The target is Radial spoke head 1 from Thoracicalcarea.

Target sequence (residues cited without a prefix): MIEQRPGEKTGEAEFHFPNGDSYSGGYKIWPEEKIKSYGIMRHGEGTYTTQDGGRYSGDWMEDCLEGQVTIQYPDGSSFEGTLQDGHYSGPGRYRFPDGSYFEGSFVGSQVTGQGIWVDAEGQQWRGEFAPDKALSLRFKHNL

Starting antibody Fv (heavy chain H: and light chain L:, each numbered sequentially): VH: EVQLVESGGGLVKPGGSLKLSCAASGFLFSIYNMSWVRQTPEKRLELVAHISSGDSDTYYPDTVKGRFTISRDNAKNTLYLQMSSLKSEDTAMYYCTRVKTASRAFAYWGQGTTLTVSS VL: DIVMTQSHKFMSTSVGDRVSITCKASQDIFNYLAWYQQRPGQSPKLLIYSASTRNTGVPDRFTGSGSGTDFTFTISSVQAEDLAVYYCQQAYSLPATFGGGTKLEIK

Predicted structure:
């Protein structure tokens, strides 16, 4: 006789972790898991907050942050846009700590196509962007 | 481009200690579960240690329990494996891995770093 | 611990052939099984998880099937670059355990 696993359980809660991180949002429980954290997955809308000030918000799919996200990095930089397979993808905006930002398209976390770069003084640079080493080196959190 | 780069391997005498490091990049390190997996000279693959995001759980198989400690430093995007009381059977290539939680498979692997335990 | 057995340590084939590699678990692991490819001098690479789901970027000639205790990994049309050792891994119970590997040799 093959015993079917119990149905997956979902819910919403706030979790506080030993390292000072936290998660607030949806979760899914792996049936019959003997180790609590190994069997609990972030699932649904939620925010993971690190003790050093990072915030990772969006729709979680079984512990993966995918689709439309809002990320605040600890150093003050941020990203708003789409993640696909852990990389910046499609329309998005990456903001540097000094307030400068790029808004345009991402492919594999690289800037490509039409976009706008705005420097810290507010001066705009519009045009066609292609992946190159200089632009890649300006993204501290180049996923 | 997820990258995992192990370092710290070397030659150690039985009873000795060594600490491995794994530098991670290209993904949001703090929110992922991580593991160390080793490959013996006989090409067998074995889980060595596991740590969840938030450091909420660690796991060690009995073969290394009490001798190995997994840890992580999320500010430095670095995974560690502290090894002590080393034995000749600990000789292996040690891989840093990122765990795919829903399937509990090892989705990304580094290039590995070699530990040799020999007189 | 759950023992994973790959009964054939070596298998020999030719480009274009269909080949199947088997893996048996010592107890029911449902569909919590993964397959890995390790080419000479390289790290293992995840090909299949949850018994039959291809990982991102894996060609469709690689398939997995089975549930419970008996699992099969199939390459529908072998290519020269498929020279590698293939490992199964159960993901049902800690500690995760691997089969002994099956080396695929291309004639």
């Amino acid at each position: 006789m093959i015993e079917q696993r119990p149905g997956e359980k979902t819910g919403e809660a706030e979790f506080h972790f030993p390292n000072g991180d936290s998660y607030s949002g949806g979760y899914k429980i792996w049936p019959e898991e003997k180790i609590k954290s190994y069997g609990i997955m972030r699932h649904g809308e939620g925010t993971y907050t690190t003790q050093d000030g990072g915030r990772y918000s969006g729709d979680w799919m079984e512990d993966c942050l995918e689709g439309q996200v809002t990320i605040q990095y600890p150093d003050g930089s941020s990203f708003e846009g789409t993640l696909q397979d852990g990389h910046y993808s499609g329309p998005g905006r990456y903001r540097f700590p000094d307030g400068s930002y790029f808004e345009g398209s991402f492919v594999g976390s690289q800037v490509t196509g039409q976009g706008i770069w705005v420097d810290a003084e507010g001066q705009q640079w519009r045009g066609e962007f292609a992946p190159d080493k200089a632009l890649s080196l300006r993204f501290k959190h180049n996923l | 481009e997820v990258q995992l780069v192990e370092s710290g391997g070397g030659l150690v005498k039985p009873g000795g200690s060594l600490k491995l490091s794994c530098a991670a990049s290209g993904f949001l390190f703090s929110i992922y579960n991580m593991s160390w997996v080793r490959q013996t000279p006989e090409k067998r693959l074995e889980l060595v240690a596991h740590i969840s995001s938030g450091d909420s759980d660690t796991y060690y198989p009995d073969t290394v329990k009490g001798r190995f400690t997994i840890s992580r430093d999320n500010a430095k995007n670095t995974l560690y494996l502290q090894m002590s009381s080393l034995k000749s059977e600990d000789t292996a290539m040690y891989y840093c891995t990122r765990v795919k939680t829903a399937s509990r498979a090892f989705a990304y692997w580094g290039q590995g770093t070699t530990l040799t335990v020999s007189s | 611990d759950i023992v994973m057995t790959q009964s054939h340590k070596f298998m020999s084939t030719s480009v274009g052939d269909r080949v199947s590699i088997t893996c048996k678990a010592s107890q029911d692991i449902f569909n919590y099984l993964a397959w890995y490819q390790q080419r000479p001098g390289q790290s293992p690479k995840l090909l299949i998880y949850s018994a039959s789901t291809r990982n991102t970027g894996v060609p469709d000639r690689f398939t997995g099937s089975g549930s419970g205790t008996d699992f099969t990994f199939t390459i529908s049309s072998v290519q020269a670059e498929d020279l590698a050792v293939y490992y199964c891994q159960q993901a049902y119970s800690l500690p995760a355990t691997f089969g002994g590997g099956t080396k695929l040799e291309i004639k």

All structures and binding changes here are computational predictions, not experimental observations.

Q: What does H:S30K in CDR-H1 do to the starting design?

A: The predicted effect is negative, so the start remains the incumbent. Serine only grazes Y48 and T50, whereas lysine lies against T50 and Y56 and forms a salt bridge with D52. Despite other new contacts, the hydrogen bonds from H:G54 to N19 and from H:D57 to the S37 side chain disappear, as does the H:R104 salt bridge with E33. These losses may outweigh the gains.

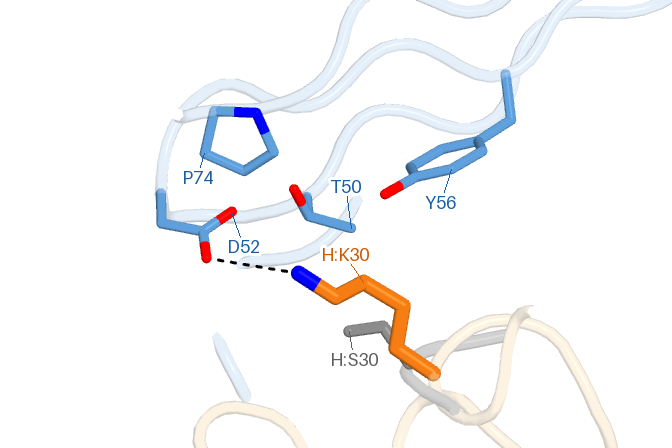
H:S30K near T50, D52 and Y56, with the old side chain gray, the new one orange and target residues blue. Each close-up shows one of several predicted models, with close polar atoms joined by dashes; the description keeps to bonds found in a majority of the models.

Q: How does H:I31V/H:S56T, spanning CDR-H1 and CDR-H2, fare?

A: It is a far poorer predicted binder, with no reliable placement on the target. H:I31 nestles against the aromatic Y48 and W60, and H:S56 against F17. Valine may underfill the first site, or branched threonine may crowd the second, but the trial cannot separate them.

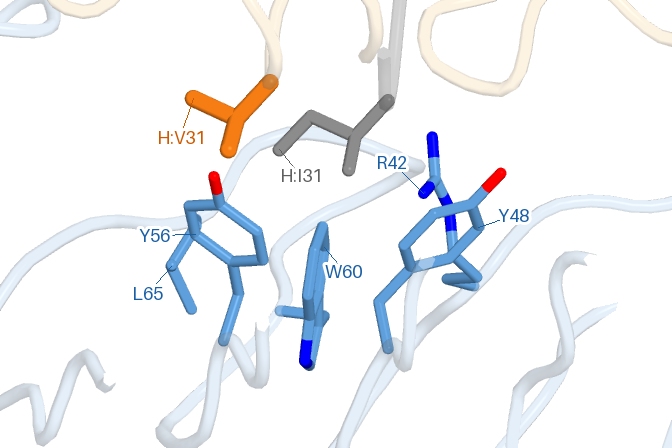
H:I31V among R42, Y48, Y56, W60 and L65.

Q: What follows from H:D55G in CDR-H2?

A: This mutation is predicted to be severely damaging. Aspartate rests against N19, to which neighboring H:G54 makes a backbone hydrogen bond. Glycine removes the side chain and may loosen the turn, although the variant's pose is too uncertain to confirm this.

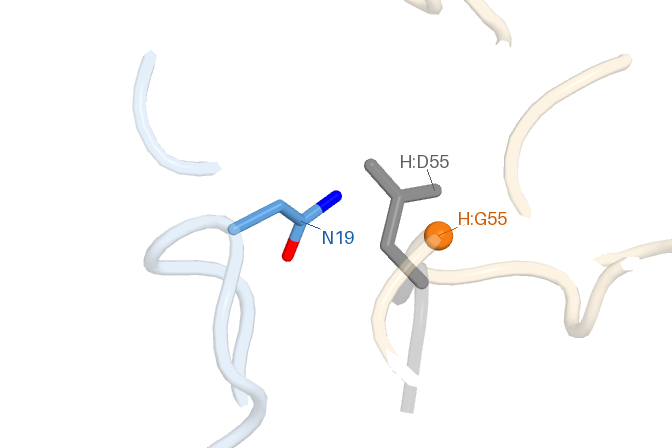
H:D55G beside N19, overlaid on the incumbent's pose.

Q: How does H:N33G/H:S52T, in CDR-H1 and CDR-H2, compare?

A: It is far inferior by the score and yields no dependable pose. H:N33 only brushes D63, and H:S52 likewise S37, so contacts explain little. Added flexibility or branching might disturb the loops.

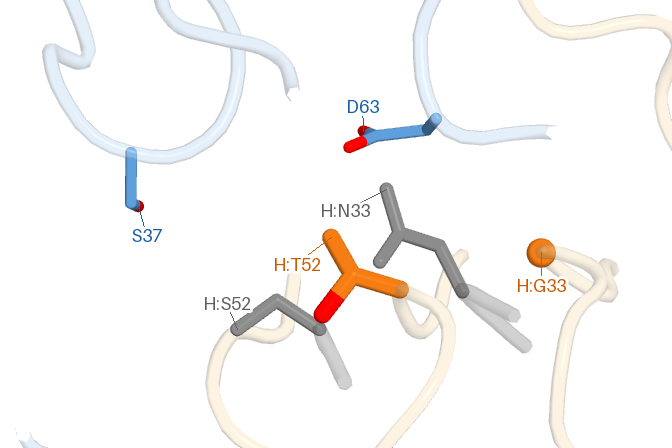
H:N33G/H:S52T near S37 and D63.

Q: What is the effect of L:F30K in CDR-L1?

A: It is predicted to be tolerated, without benefit, and is not kept. Phenylalanine has no persistent target contact, and lysine scarcely reaches E32, so the added charge apparently finds little to pair with.

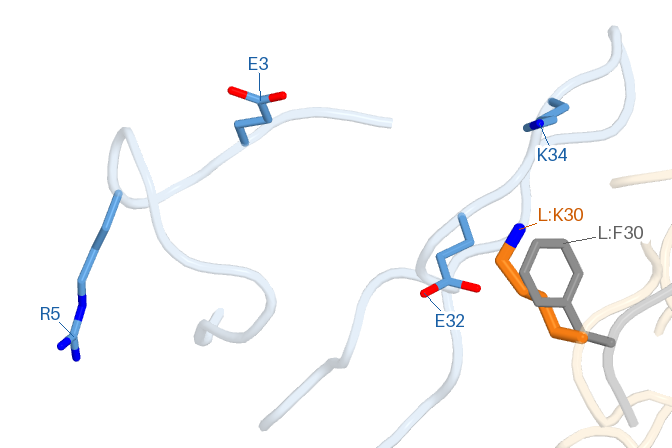
L:F30K with E3, R5, E32 and K34.

Q: What happens with H:G54T/H:D57R/H:Y59F in CDR-H2?

A: The variant is expected to be a much weaker binder and cannot be placed reliably. In the incumbent, the H:G54 backbone hydrogen-bonds to N19 and Y48, H:D57 bonds to S37, and H:Y59 leans on I35. Threonine could strain the turn and arginine could disrupt the S37 bonds, but no mutation is tested alone.

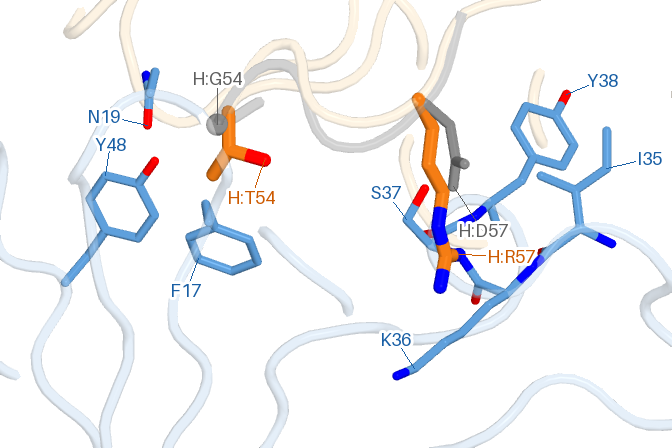
H:G54T/H:D57R near N19, I35, S37 and Y48, overlaid on the incumbent's pose.

Q: Where does H:Y59M in CDR-H2 leave the design?

A: It is about level by the score, and tyrosine stays. Methionine gives up the ring's contact with I35 and finds no steady partner, suggesting that this contact contributes little.

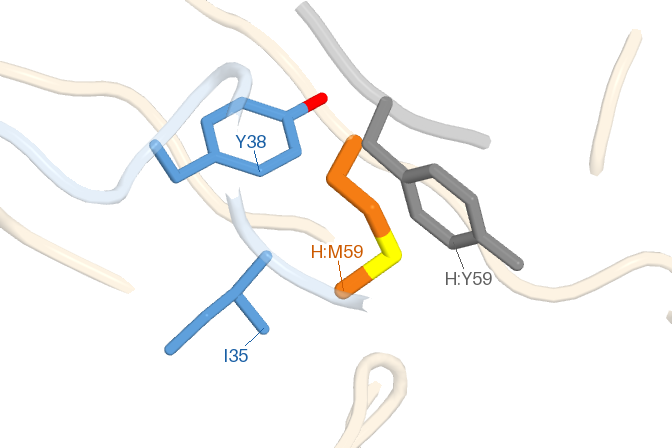
H:Y59M beside I35 and Y38.

Q: What comes of H:S52R/H:D55E/H:S56A, also in CDR-H2?

A: The predicted effect is strongly negative, and no trustworthy pose emerges. The mutations add bulk and charge near S37, lengthen the acid at N19 and remove a hydroxyl near F17. Crowding of a closely fitted loop is plausible, though the cause is unresolved.

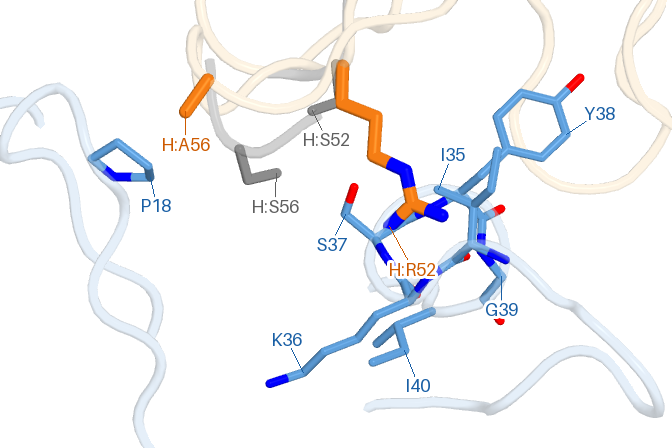
H:S52R/H:S56A near P18, S37 and I40, overlaid on the incumbent's pose.

Q: How does H:S103W/H:R104Q in CDR-H3 perform?

A: It is a better predicted binder and becomes the incumbent. Arginine's contacts with W30 and Y38 and its salt bridge with E33 vanish, while the old serine and both new residues lack steady contacts. The benefit may be indirect: H:L28 gains Y73, H:N33 bonds to D63 and L:Y92 meets I35, although CDR-H2 loses some hydrogen bonds.

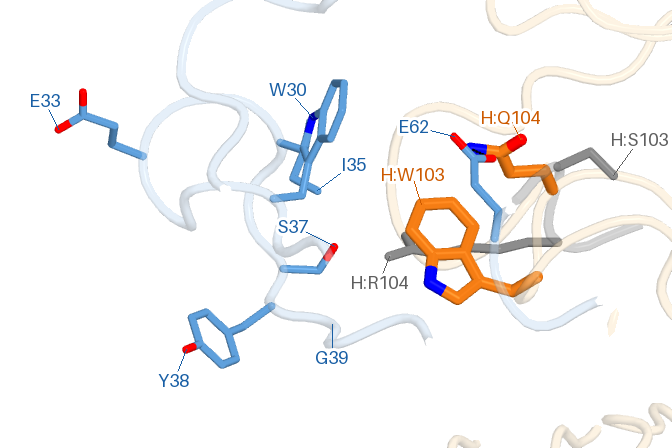
H:S103W/H:R104Q with W30, E33, I35 and Y38.

Q: On this background, what does H:S56F in CDR-H2 do?

A: The predicted effect is neutral, so serine remains. Serine touches F17 and P18, while phenylalanine keeps only F17. A ring evidently fits without adding anything useful.

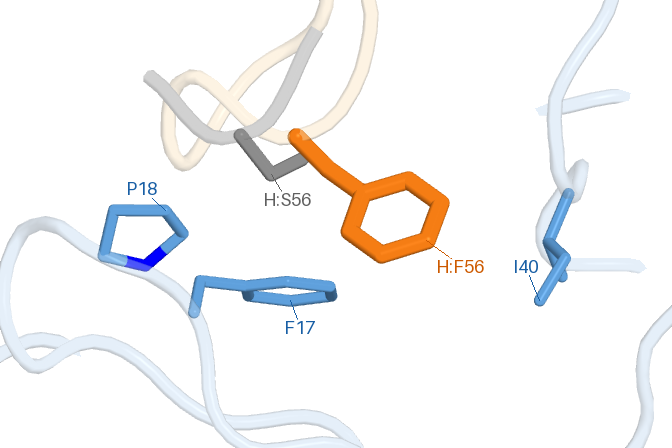
H:S56F beside F17, P18 and I40.

Q: What about L:L94T in CDR-L3?

A: It is expected to bind about equally and is set aside. Leucine lies against S37, and the smaller, more polar threonine against Y38, apparently an even exchange.

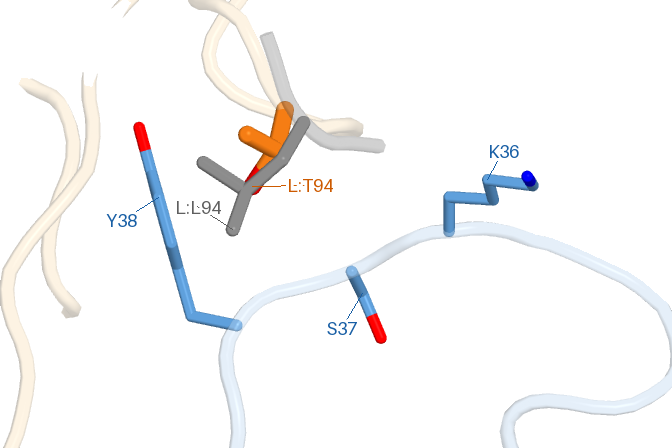
L:L94T near K36, S37 and Y38.

Q: How does H:F27W/H:S30K/H:T101I, across CDR-H1 and CDR-H3, compare?

A: It is superior by the score, and all three mutations carry forward. Tryptophan settles against G86, which phenylalanine only skims, and adjacent H:L28 gains a backbone hydrogen bond to G86 and contact with L83. Lysine again meets T50 and pairs with D52. Isoleucine, like threonine, makes only glancing contact with E62 and C64.

H:S30K alone is predicted to be damaging in the starting design. Either its value depends on its surroundings or its companions offset its cost.

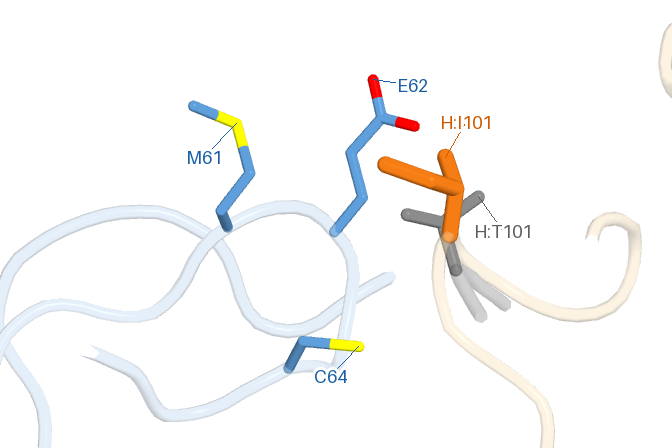
H:T101I near M61, E62 and C64.

Q: What does H:S56R in CDR-H2 bring?

A: It is predicted to be tolerated with no advantage, and the incumbent stands. Arginine keeps F17, trades P18 for I40 and hydrogen-bonds to the I40 backbone. Lost bonds from H:L28 to G86 and from H:S53 to N19 and Y48 may cancel the gains.

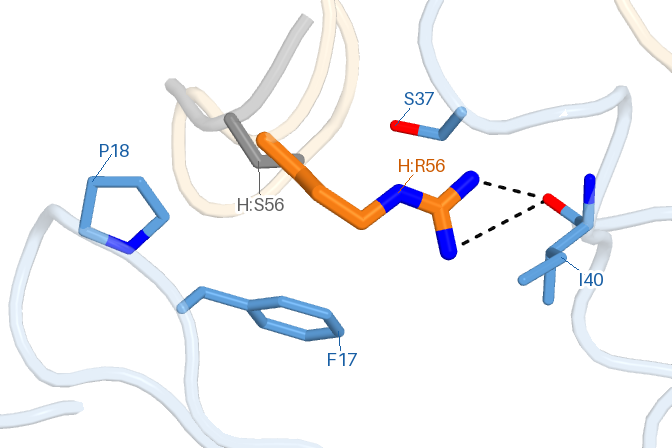
H:S56R with F17, P18, S37 and I40.

Q: What results from H:Y108L in CDR-H3?

A: The mutation is predicted to be advantageous and is kept. Tyrosine lies against D85 and hydrogen-bonds to H87, yet leucine has no lasting contact, so local interactions do not explain the result. Elsewhere H:A102 gains W30 and L:T56 gains Q84, suggesting that removing the ring lets the Fv settle differently.

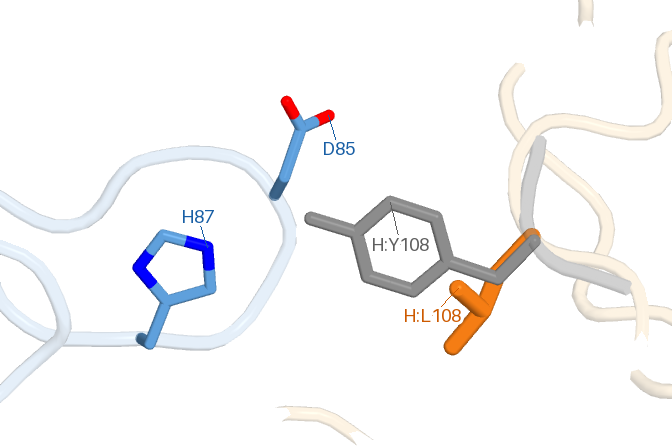
H:Y108L beside D85 and H87.

The best design overall carries H:F27W/H:S30K/H:T101I/H:S103W/H:R104Q/H:Y108L. It is expected to be a much stronger binder than the start, and its interface is modelled with confidence.

Final sequence: VH: EVQLVESGGGLVKPGGSLKLSCAASGWLFKIYNMSWVRQTPEKRLELVAHISSGDSDTYYPDTVKGRFTISRDNAKNTLYLQMSSLKSEDTAMYYCTRVKIAWQAFALWGQGTTLTVSS VL: DIVMTQSHKFMSTSVGDRVSITCKASQDIFNYLAWYQQRPGQSPKLLIYSASTRNTGVPDRFTGSGSGTDFTFTISSVQAEDLAVYYCQQAYSLPATFGGGTKLEIK

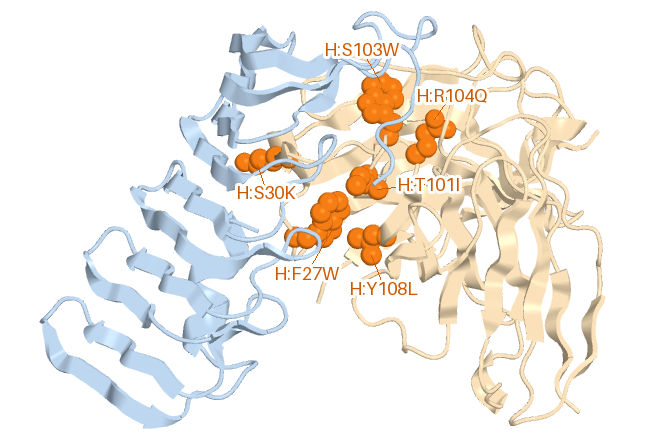
The final complex, with the target pale blue, the binder pale orange and side chains that differ from the start as orange spheres.

The predictions favor a hydrophobic CDR-H1, with H:L28 against Y56, L83 and L143, and H:I31 against Y48, Y56, W60 and L65. In the final model, basic side chains meet the target's acids: H:K30 pairs with D52, H:R98 with D85, and H:K100 with E66 and D85. Larger CDR-H3 residues also find partners, H:I101 on M61 and E62, and H:W103 on I35 and M41 with a hydrogen bond to D63, though neither is tested alone. Leucine is preferred to tyrosine at H:108.

In CDR-H2, the predictions favor keeping H:G54 and H:D55 at N19, and H:D57 at S37. Avoid H:D55G, and treat combined substitutions in this loop with caution. H:56, H:59, L:30 and L:94 accept the single mutations tried, but without predicted gain.